The site on this CheW-like domain-containing protein from Polyangium poses a mixed chemical problem. Leucine, isoleucine and valine side chains lie beside acids, an arginine and exposed backbone, so a binder must cover greasy surface without leaving buried polar groups unpaired.

The target sequence is: MSVRSQERDKPGDGAPLPESAIAAVRHVAELRHAFDASFAAPPRHAEQSGELVLAIRAGGQGYAIRLSDIDGVHECRRVVPLPGSPPGLLGITGIRGRLFAVHALGSLLGLPMWTETPRWLLIAGGDEPVALGVASIEACLEVNPADLLPALSTKDGAGHIREIVTLAGQTRGVLVLESLVALAKQRAGERREEAP

The binder, a nanobody, starts as: EVQLVESGGGLVQAGGSLRLSCVASGITLEDRNMAWYRQPPGNERDWVATILEDLTIYADSVKGRFTVSRDNAKNTLYLQMNSLEPEDTATYYCWDIRNKIWGQGTLVTVSS

Predicted complex (target, then binder):
């Protein structure tokens, strides 16, 4: 049974529409709604987006860091040294009204050339964040998750690298920021407990 | 719940300009690392720019032509696109890096 146009073939007032006409009107509305919804739908391939990584240098060495592990990136402006701090704890800095302990990333990684002045601070650690000082930020790159390969040794990067990635022809360790933050906090705690 | 809504897309001639907006709800953009992506018709999504508090980093293909900014009072991220080329034709998305949440996208078509 075909459905006639509502403008031309509407039944008079008080007469019910045939069941097939009601179904057809409902079907057209459903198609229009489905069509409109398809333009508003989120992308089907959200899980296929690559991993954003930050290529950085610390202690003369290149590394990669997942951007999802970083709370923020700030220029390193002014660090107030703390008397008696362990090597690699550079001091404290204020950022937007909060104080952060500043740790040289190269020191946490056990690198001999960690004493360079950091130009950037990477904020990490969630509820109790610290600032990790790095010499430079070279690039932000999207990498295929399949190109994040297991590191050859669990001792790479003093145990803070579990993956490697090749960026612009150079192989870089992917830093485990959670473990570096834990080490930074441990070193800061040892300073307080050892004070006479 | 975090939601991102892009707008400002449309048809523009090559050499023209367009400003996209990404309005956030459920988060405060001031403290967020965000990115812009685009998906050309029939192709995979491409990274466009990353916004980290004091630092913005652009893909080489848009460097010098695109600028990211934000308006904290309106909780809105912007992508100013100048000197548009037909190759910039794509659906543009903003992306919350930590929560891994996409917006719905806004279509930009650049005609020759």
């Amino acid at each position: 049974m075909s459905v006639r146009s509502q403008e031309r073939d509407k039944p008079g007032d008080g007469a019910p529409l045939p069941e097939s006409a009601i179904a057809a009107v409902r079907h057209v509305a459903e198609l229009r709604h489905a069509f409109d919804a398809s333009f508003a739908a989120p992308p089907r391939h959200a899980e296929q987006s690559g991993e954003l990584v930050l290529a950085i240098r610390a202690g003369g060495q290149g590394y990669a860091i997942r951007l999802s592990d970083i709370d923020g990136v700030h220029e390193c402006r002014r660090v107030v040294p703390l008397p008696g701090s362990p090597p690699g704890l550079l001091g404290i800095t204020g950022i937007r009204g909060r104080l952060f302990a500043v740790h040289a990333l190269g020191s946490l990684l056990g690198l001999p050339m960690w004493t360079e002045t950091p130009r950037w601070l990477l904020i990490a650690g969630g509820d109790e964040p610290v600032a990790l000082g790095v010499a430079s930020i070279e690039a932000c790159l999207e990498v295929n998750p399949a190109d994040l390969l297991p590191a050859l040794s669990t001792k790479d990067g003093a145990g803070h690298i579990r993956e490697i990635v090749t960026l612009a022809g150079q192989t870089r360790g992917v830093l485990v920021l959670e473990s570096l933050v834990a080490l930074a906090k441990q070193r800061a705690g040892e300073r307080r407990e050892e004070a006479p | 719940e975090v939601q991102l809504v892009e707008s400002g897309g449309g048809l523009v001639q090559a050499g023209g300009s367009l400003r996209l907006s990404c309005v956030a709800s459920g988060i405060t953009l001031e403290d967020r690392n965000m990115a812009w992506y685009r998906q050309p018709p029939g192709n995979e999504r491409d990274w466009v720019a990353t916004i980290l508090e004091d630092l913005t980093i652009y893909a080489d293909s848009v460097k010098g032509r695109f600028t990211v900014s934000r308006d904290n009072a309106k909780n809105t991220l912007y992508l100013q696109m100048n000197s548009l080329e037909p190759e910039d034709t794509a659906t543009y998305y903003c992306w919350d890096i930590r929560n891994k949440i996409w917006g719905q996208g806004t279509l930009v078509t650049v005609s020759s």

Numbering runs sequentially along each chain, not by an antibody scheme. Every structure and outcome here comes from computer prediction, and none from experiment. Each variant is compared with the parent sequence, meaning the best design up to that point.

What does N33I/E53G/R98K do? In the binder, N33 of CDR1 and R98 of CDR3 hydrogen-bond to the backbone of target I70, and R98 pairs with target D71. E53 of CDR2 meets target H74 and forms a salt bridge with target R96.

The variant ranks better and becomes the parent sequence. In a shifted pose, I33 rests against target I70 and G72, and G53 grazes target V73. K98 keeps the salt bridge and hydrogen-bonds to the backbone of target S68. Binder E30 and D31 gain packing against target R96, and D31 also meets target H74. The added packing may explain the gain, but no single substitution can be credited.

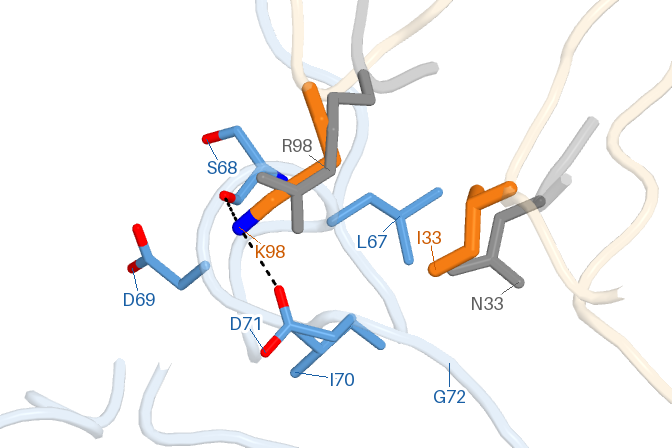
R98K and N33I are shown near target S68, I70, D71 and G72, with old side chains gray, new ones orange and target residues blue. Dashes in these pictures mark polar contacts in a single prediction; the description keeps to bonds found in a majority of the models.

Binder I33 now touches target I70 and G72, while in CDR2, L52 lies against target L67 and V73, and L55 against target W120 and I137. How does I33M/L52Q/L55G fare?

It ranks far worse, and the parent sequence stays. The binder cannot be placed reliably, so its new contacts are unknown. Making one leucine polar and removing the other side chain probably strips hydrophobic surface from the interface.

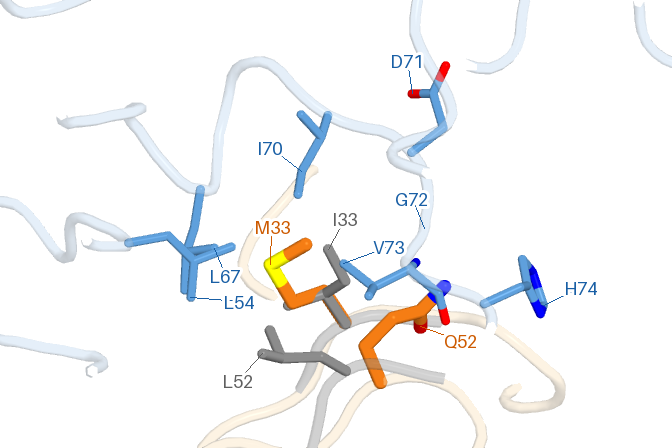
L52Q and I33M are overlaid on the parent pose near target L67, I70 and V73.

What if the replacements are all hydrophobic, as in L52V/L55F/I57L? The two binder leucines cover target L67, V73, W120 and I137, and I57, also in CDR2, touches target C140.

This variant comes out far behind in the prediction, with no dependable pose. Shape may matter as well as greasiness, since valine shortens the reach of one leucine and phenylalanine adds bulk to the other.

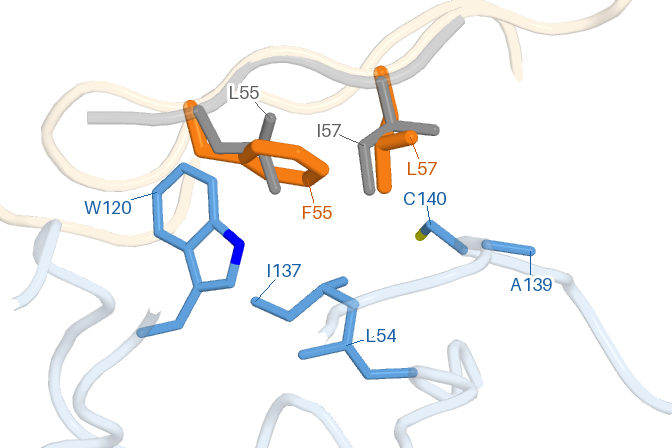
L55F and I57L are overlaid on the parent pose near target W120, I137 and C140.

Binder E30, in CDR1, forms a salt bridge with target R96, while L55 meets target W120 and I137, and I57 meets target C140. Where does E30G/L55Y/I57L land?

It ranks far worse. The pose shifts, yet Y55 and L57 keep the old partners, and Y55 adds a hydrogen bond to the backbone of target I137. G30 makes no lasting contact, so the lost charge pair is a plausible cause, though it is not tested alone.

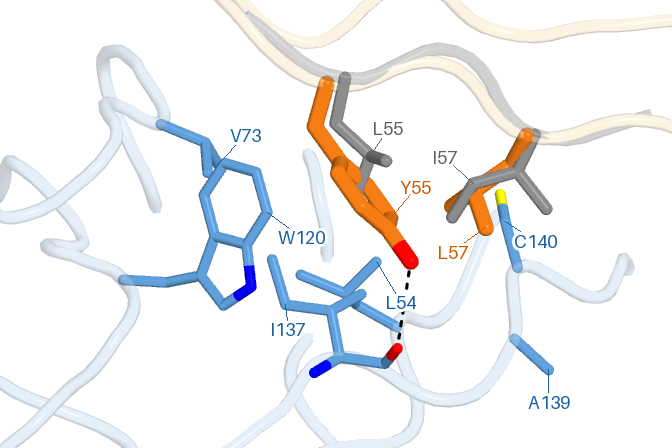
L55Y and I57L appear with target W120, I137 and C140.

What follows from L52R/D54E/L55A? Between the two CDR2 leucines and their hydrophobic partners, binder D54 touches target H74 and hydrogen-bonds to the backbone of target V73 and E75.

The prediction puts this variant far behind and gives no trustworthy placement. Arginine would bring charge to a nonpolar patch and alanine would leave target W120 less covered, either of which could be costly.

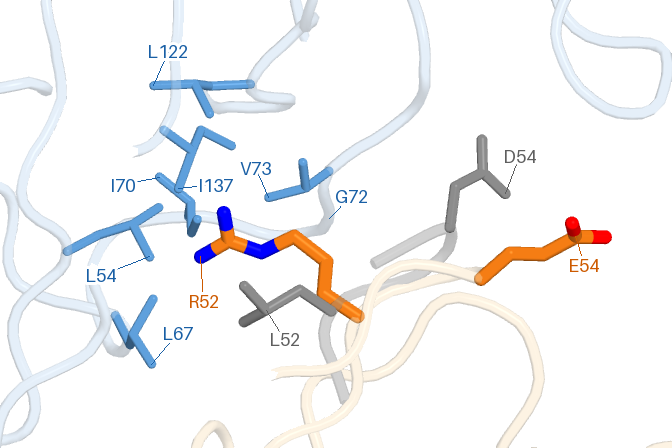
L52R and D54E are overlaid on the parent pose near target L54, L67 and V73.

In CDR2, binder T50 only brushes target L52, L67 and C140, and G53 grazes target V73. In CDR3, I97 sits against target L52, L67 and S68. How does T50S/G53Y/I97K compare?

It ranks far worse, and its position on the target is uncertain. A lysine among the target's leucines is a reasonable suspect because burying charge is expensive, although tyrosine in place of glycine could also disturb CDR2.

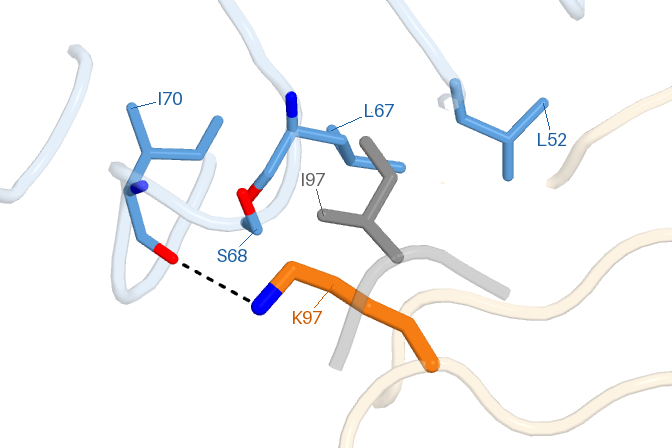
I97K is drawn with target L52, L67, S68 and I70.

What does I33L do alone, given that the binder's isoleucine contacts target I70 and G72?

It ranks about the same and is not carried forward. The pose shifts, and L33 keeps both partners while also reaching target L67. The position seems to accept either branching pattern, and an extra contact need not improve a design.

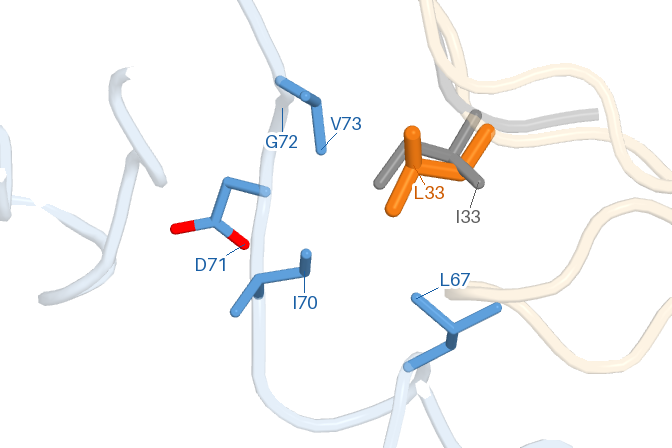
I33L is shown beside target L67, I70 and G72.

Binder G53 lies at the edge of target V73, L55 covers target W120 and I137, and K98 engages target S68 and D71. What comes of G53P/L55F/K98N?

The variant falls far behind in the prediction, leaving no reliable contacts to inspect. Proline restricts the backbone, phenylalanine needs more room, and asparagine cannot form a salt bridge, so any of them might contribute.

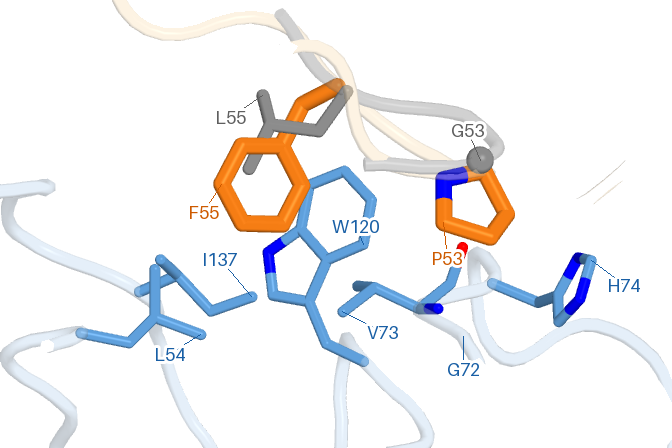
L55F and G53P are overlaid on the parent pose near target V73, W120 and I137.

How does D31F/L52W/K98R rank? Binder D31, in CDR1, touches target H74 and pairs with target R96, L52 meets target L67 and V73, and K98 contacts target S68 and D71.

It ranks far worse, without a credible pose. Arginine at binder position 98 already pairs with target D71 in the starting design, so suspicion falls more on the lost acid or the bulky tryptophan.

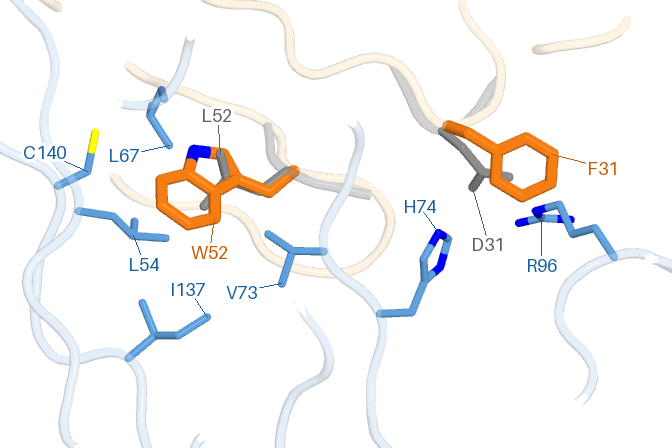
L52W and D31F are overlaid on the parent pose near target L67, V73, H74 and R96.

Binder I57 touches only target C140. What happens with I57F?

This variant comes out ahead in the prediction and is the new parent sequence. F57 spreads across target I137, A139 and C140, suggesting that the broad ring covers nonpolar surface that isoleucine misses. The pose also shifts: target L67 trades contact with binder L52 for binder I33. Binder D54 loses its backbone hydrogen bond to target V73 and its packing with target H74, and sits near the like charge of target E75.

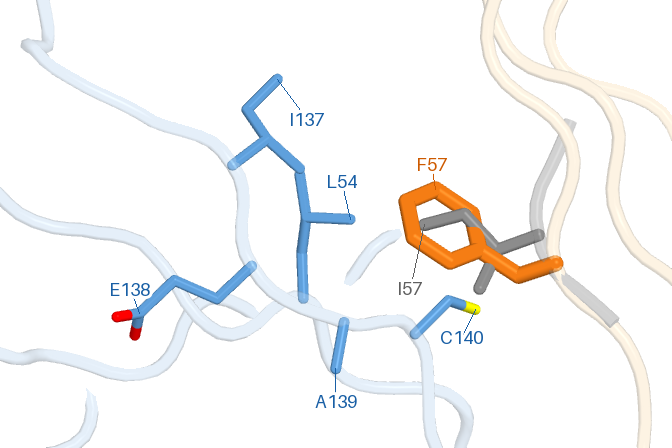
I57F appears with target I137, A139 and C140.

What about I33N/G53E/I97V, which restores two starting residues and trims one in CDR3? Binder I33 touches target L67, I70 and G72, G53 skims target V73, and I97 meets target L67 and S68.

It ranks better, and all three substitutions enter the parent sequence. N33 touches target L67, and V97 keeps both partners. E53 lies against target H74 and hydrogen-bonds to the backbone of target E75, despite their like charges. Binder L52 regains target L67, K98 adds packing with target D71, and D54 no longer crowds the charge of target E75. These adjustments may explain the gain. The reversions also caution that a substitution from a successful group need not be useful itself.

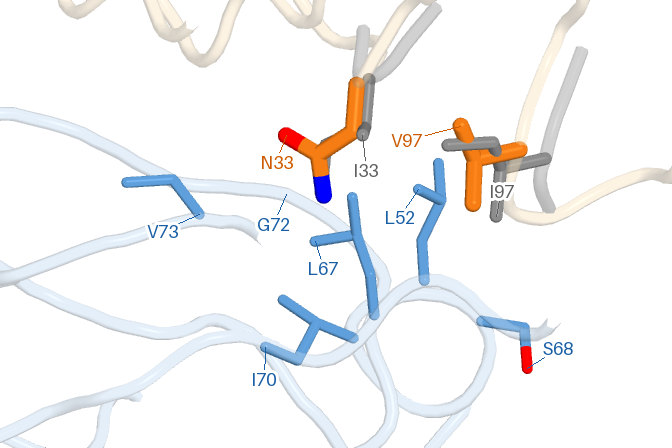
I33N and I97V are drawn with target L67, S68, I70 and G72.

Binder N99, in CDR3, has no consistent partner on the target. What is the effect of N99D?

The variant comes out about level, so the parent sequence stands. D99 also lacks a stable contact, which probably explains the indifference. Binder D54 again approaches the like charge of target E75, without evident cost.

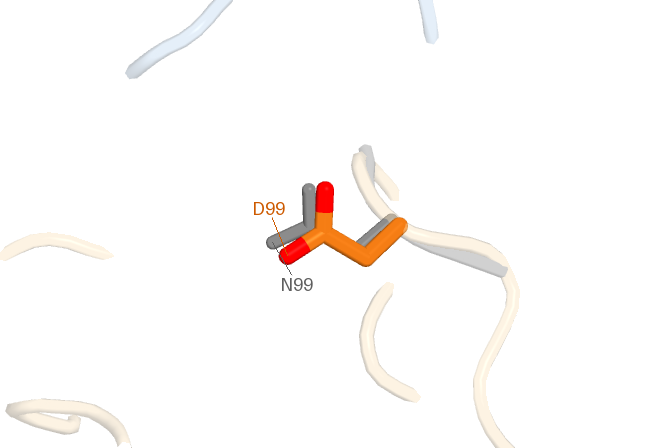
N99D is shown with the parent overlaid on the variant's pose and no target residue near enough to draw.

Binder L52 now nestles among target L54, L67, V73 and I137. How does its isomer fare in L52I?

It ranks about the same, and leucine is retained. I52 contacts target L67, V73 and C140, while binder W47 gains target L141 and binder F57 loses target I137. An aliphatic side chain of equal size apparently redistributes the packing with little net effect.

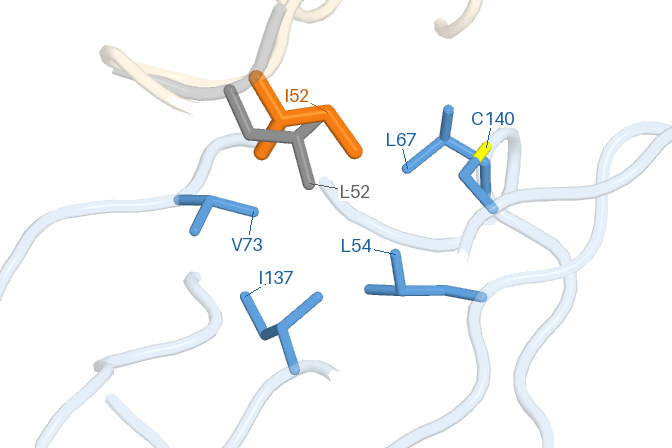
L52I appears among target L54, L67, V73, I137 and C140.

What does D31P/L52F/V97G bring? Binder D31 pairs with target R96, L52 occupies the patch around target L67 and V73, and V97 touches target L67 and S68.

It comes out far behind in the prediction, with no convincing arrangement of the two chains. Proline removes a charge, glycine removes a packing side chain, and the ring may fit poorly where leucine sits, but their shares cannot be separated.

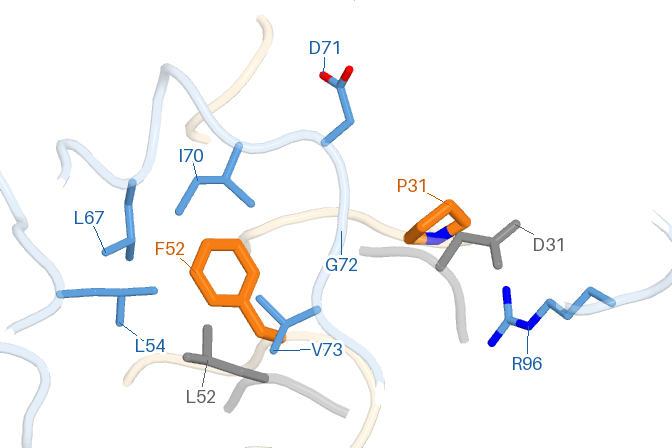
L52F and D31P are drawn with target L54, L67, V73 and R96.

Binder F57 covers target I137, A139 and C140. What does adding a hydroxyl through F57Y do?

The two designs rank about level, and phenylalanine stays. Y57 keeps target A139 and C140 but loses target I137, suggesting that either ring serves and that this last contact is dispensable.

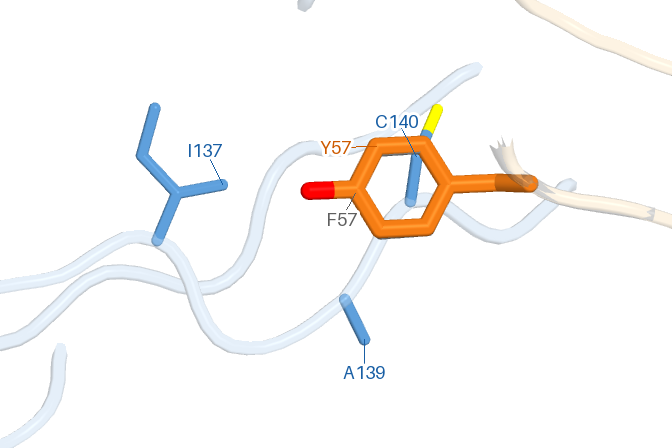
F57Y is shown near target I137, A139 and C140, with the parent overlaid on the variant's pose.

Where does N33S/L52E/K98T stand? Binder N33 touches target L67, L52 contacts target L54, L67, V73 and I137, and K98 forms a salt bridge with target D71.

It ranks far worse and cannot be positioned with confidence. A carboxylate facing hydrophobic residues and the loss of the lysine's charge pair are both likely liabilities.

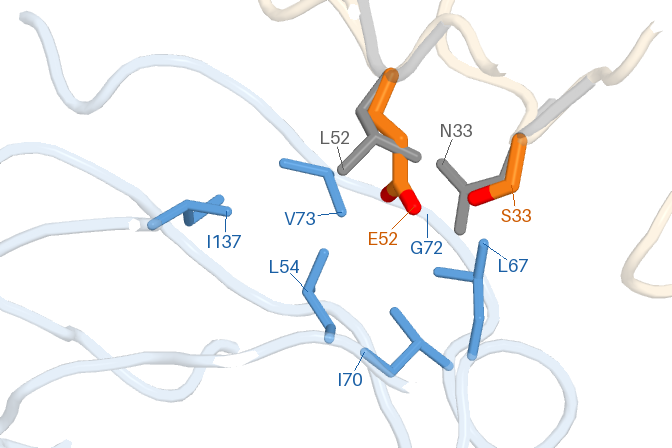
L52E and N33S are overlaid on the parent pose near target L54, L67, V73 and I137.

The best design overall is the parent sequence left by I33N/G53E/I97V. It differs from the start by I57F/I97V/R98K, ranks far better than the start, and has a confidently predicted interface.

Its sequence is: EVQLVESGGGLVQAGGSLRLSCVASGITLEDRNMAWYRQPPGNERDWVATILEDLTFYADSVKGRFTVSRDNAKNTLYLQMNSLEPEDTATYYCWDVKNKIWGQGTLVTVSS

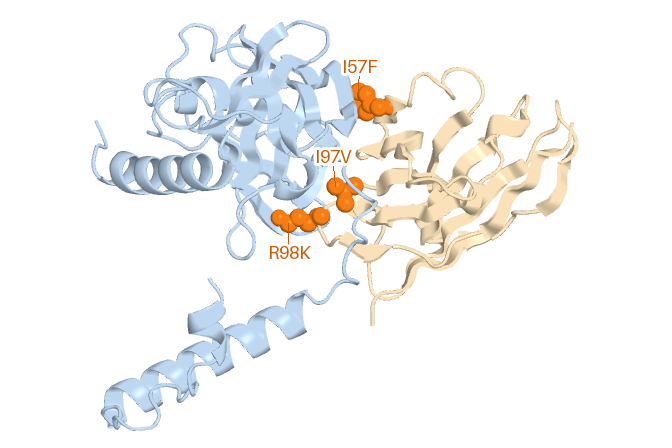
The whole final complex has the target in pale blue and the binder in pale orange, with side chains that differ from the start as orange spheres.

The predictions favor a hydrophobic center built on the binder's CDR2: leucine or isoleucine at 52 against target L67 and V73, leucine at 55 against target W120 and I137, and an aromatic ring at 57 over target A139 and C140. The ring is the only gain traced to a single substitution. A branched aliphatic residue at binder position 97 and framework Y37 and W47 extend this surface. Around it, the favored designs keep acids at binder positions 30 and 31 near target R96, and a positive charge at 98 for target D71. Binder positions 33, 53 and 99 allow more variety.

The predictions disfavor variants that put polar, charged or differently sized residues at binder position 52, replace L55, put lysine or glycine at 97, or remove the flanking salt bridges. Those changes all occur in combinations, so each warning is an inference.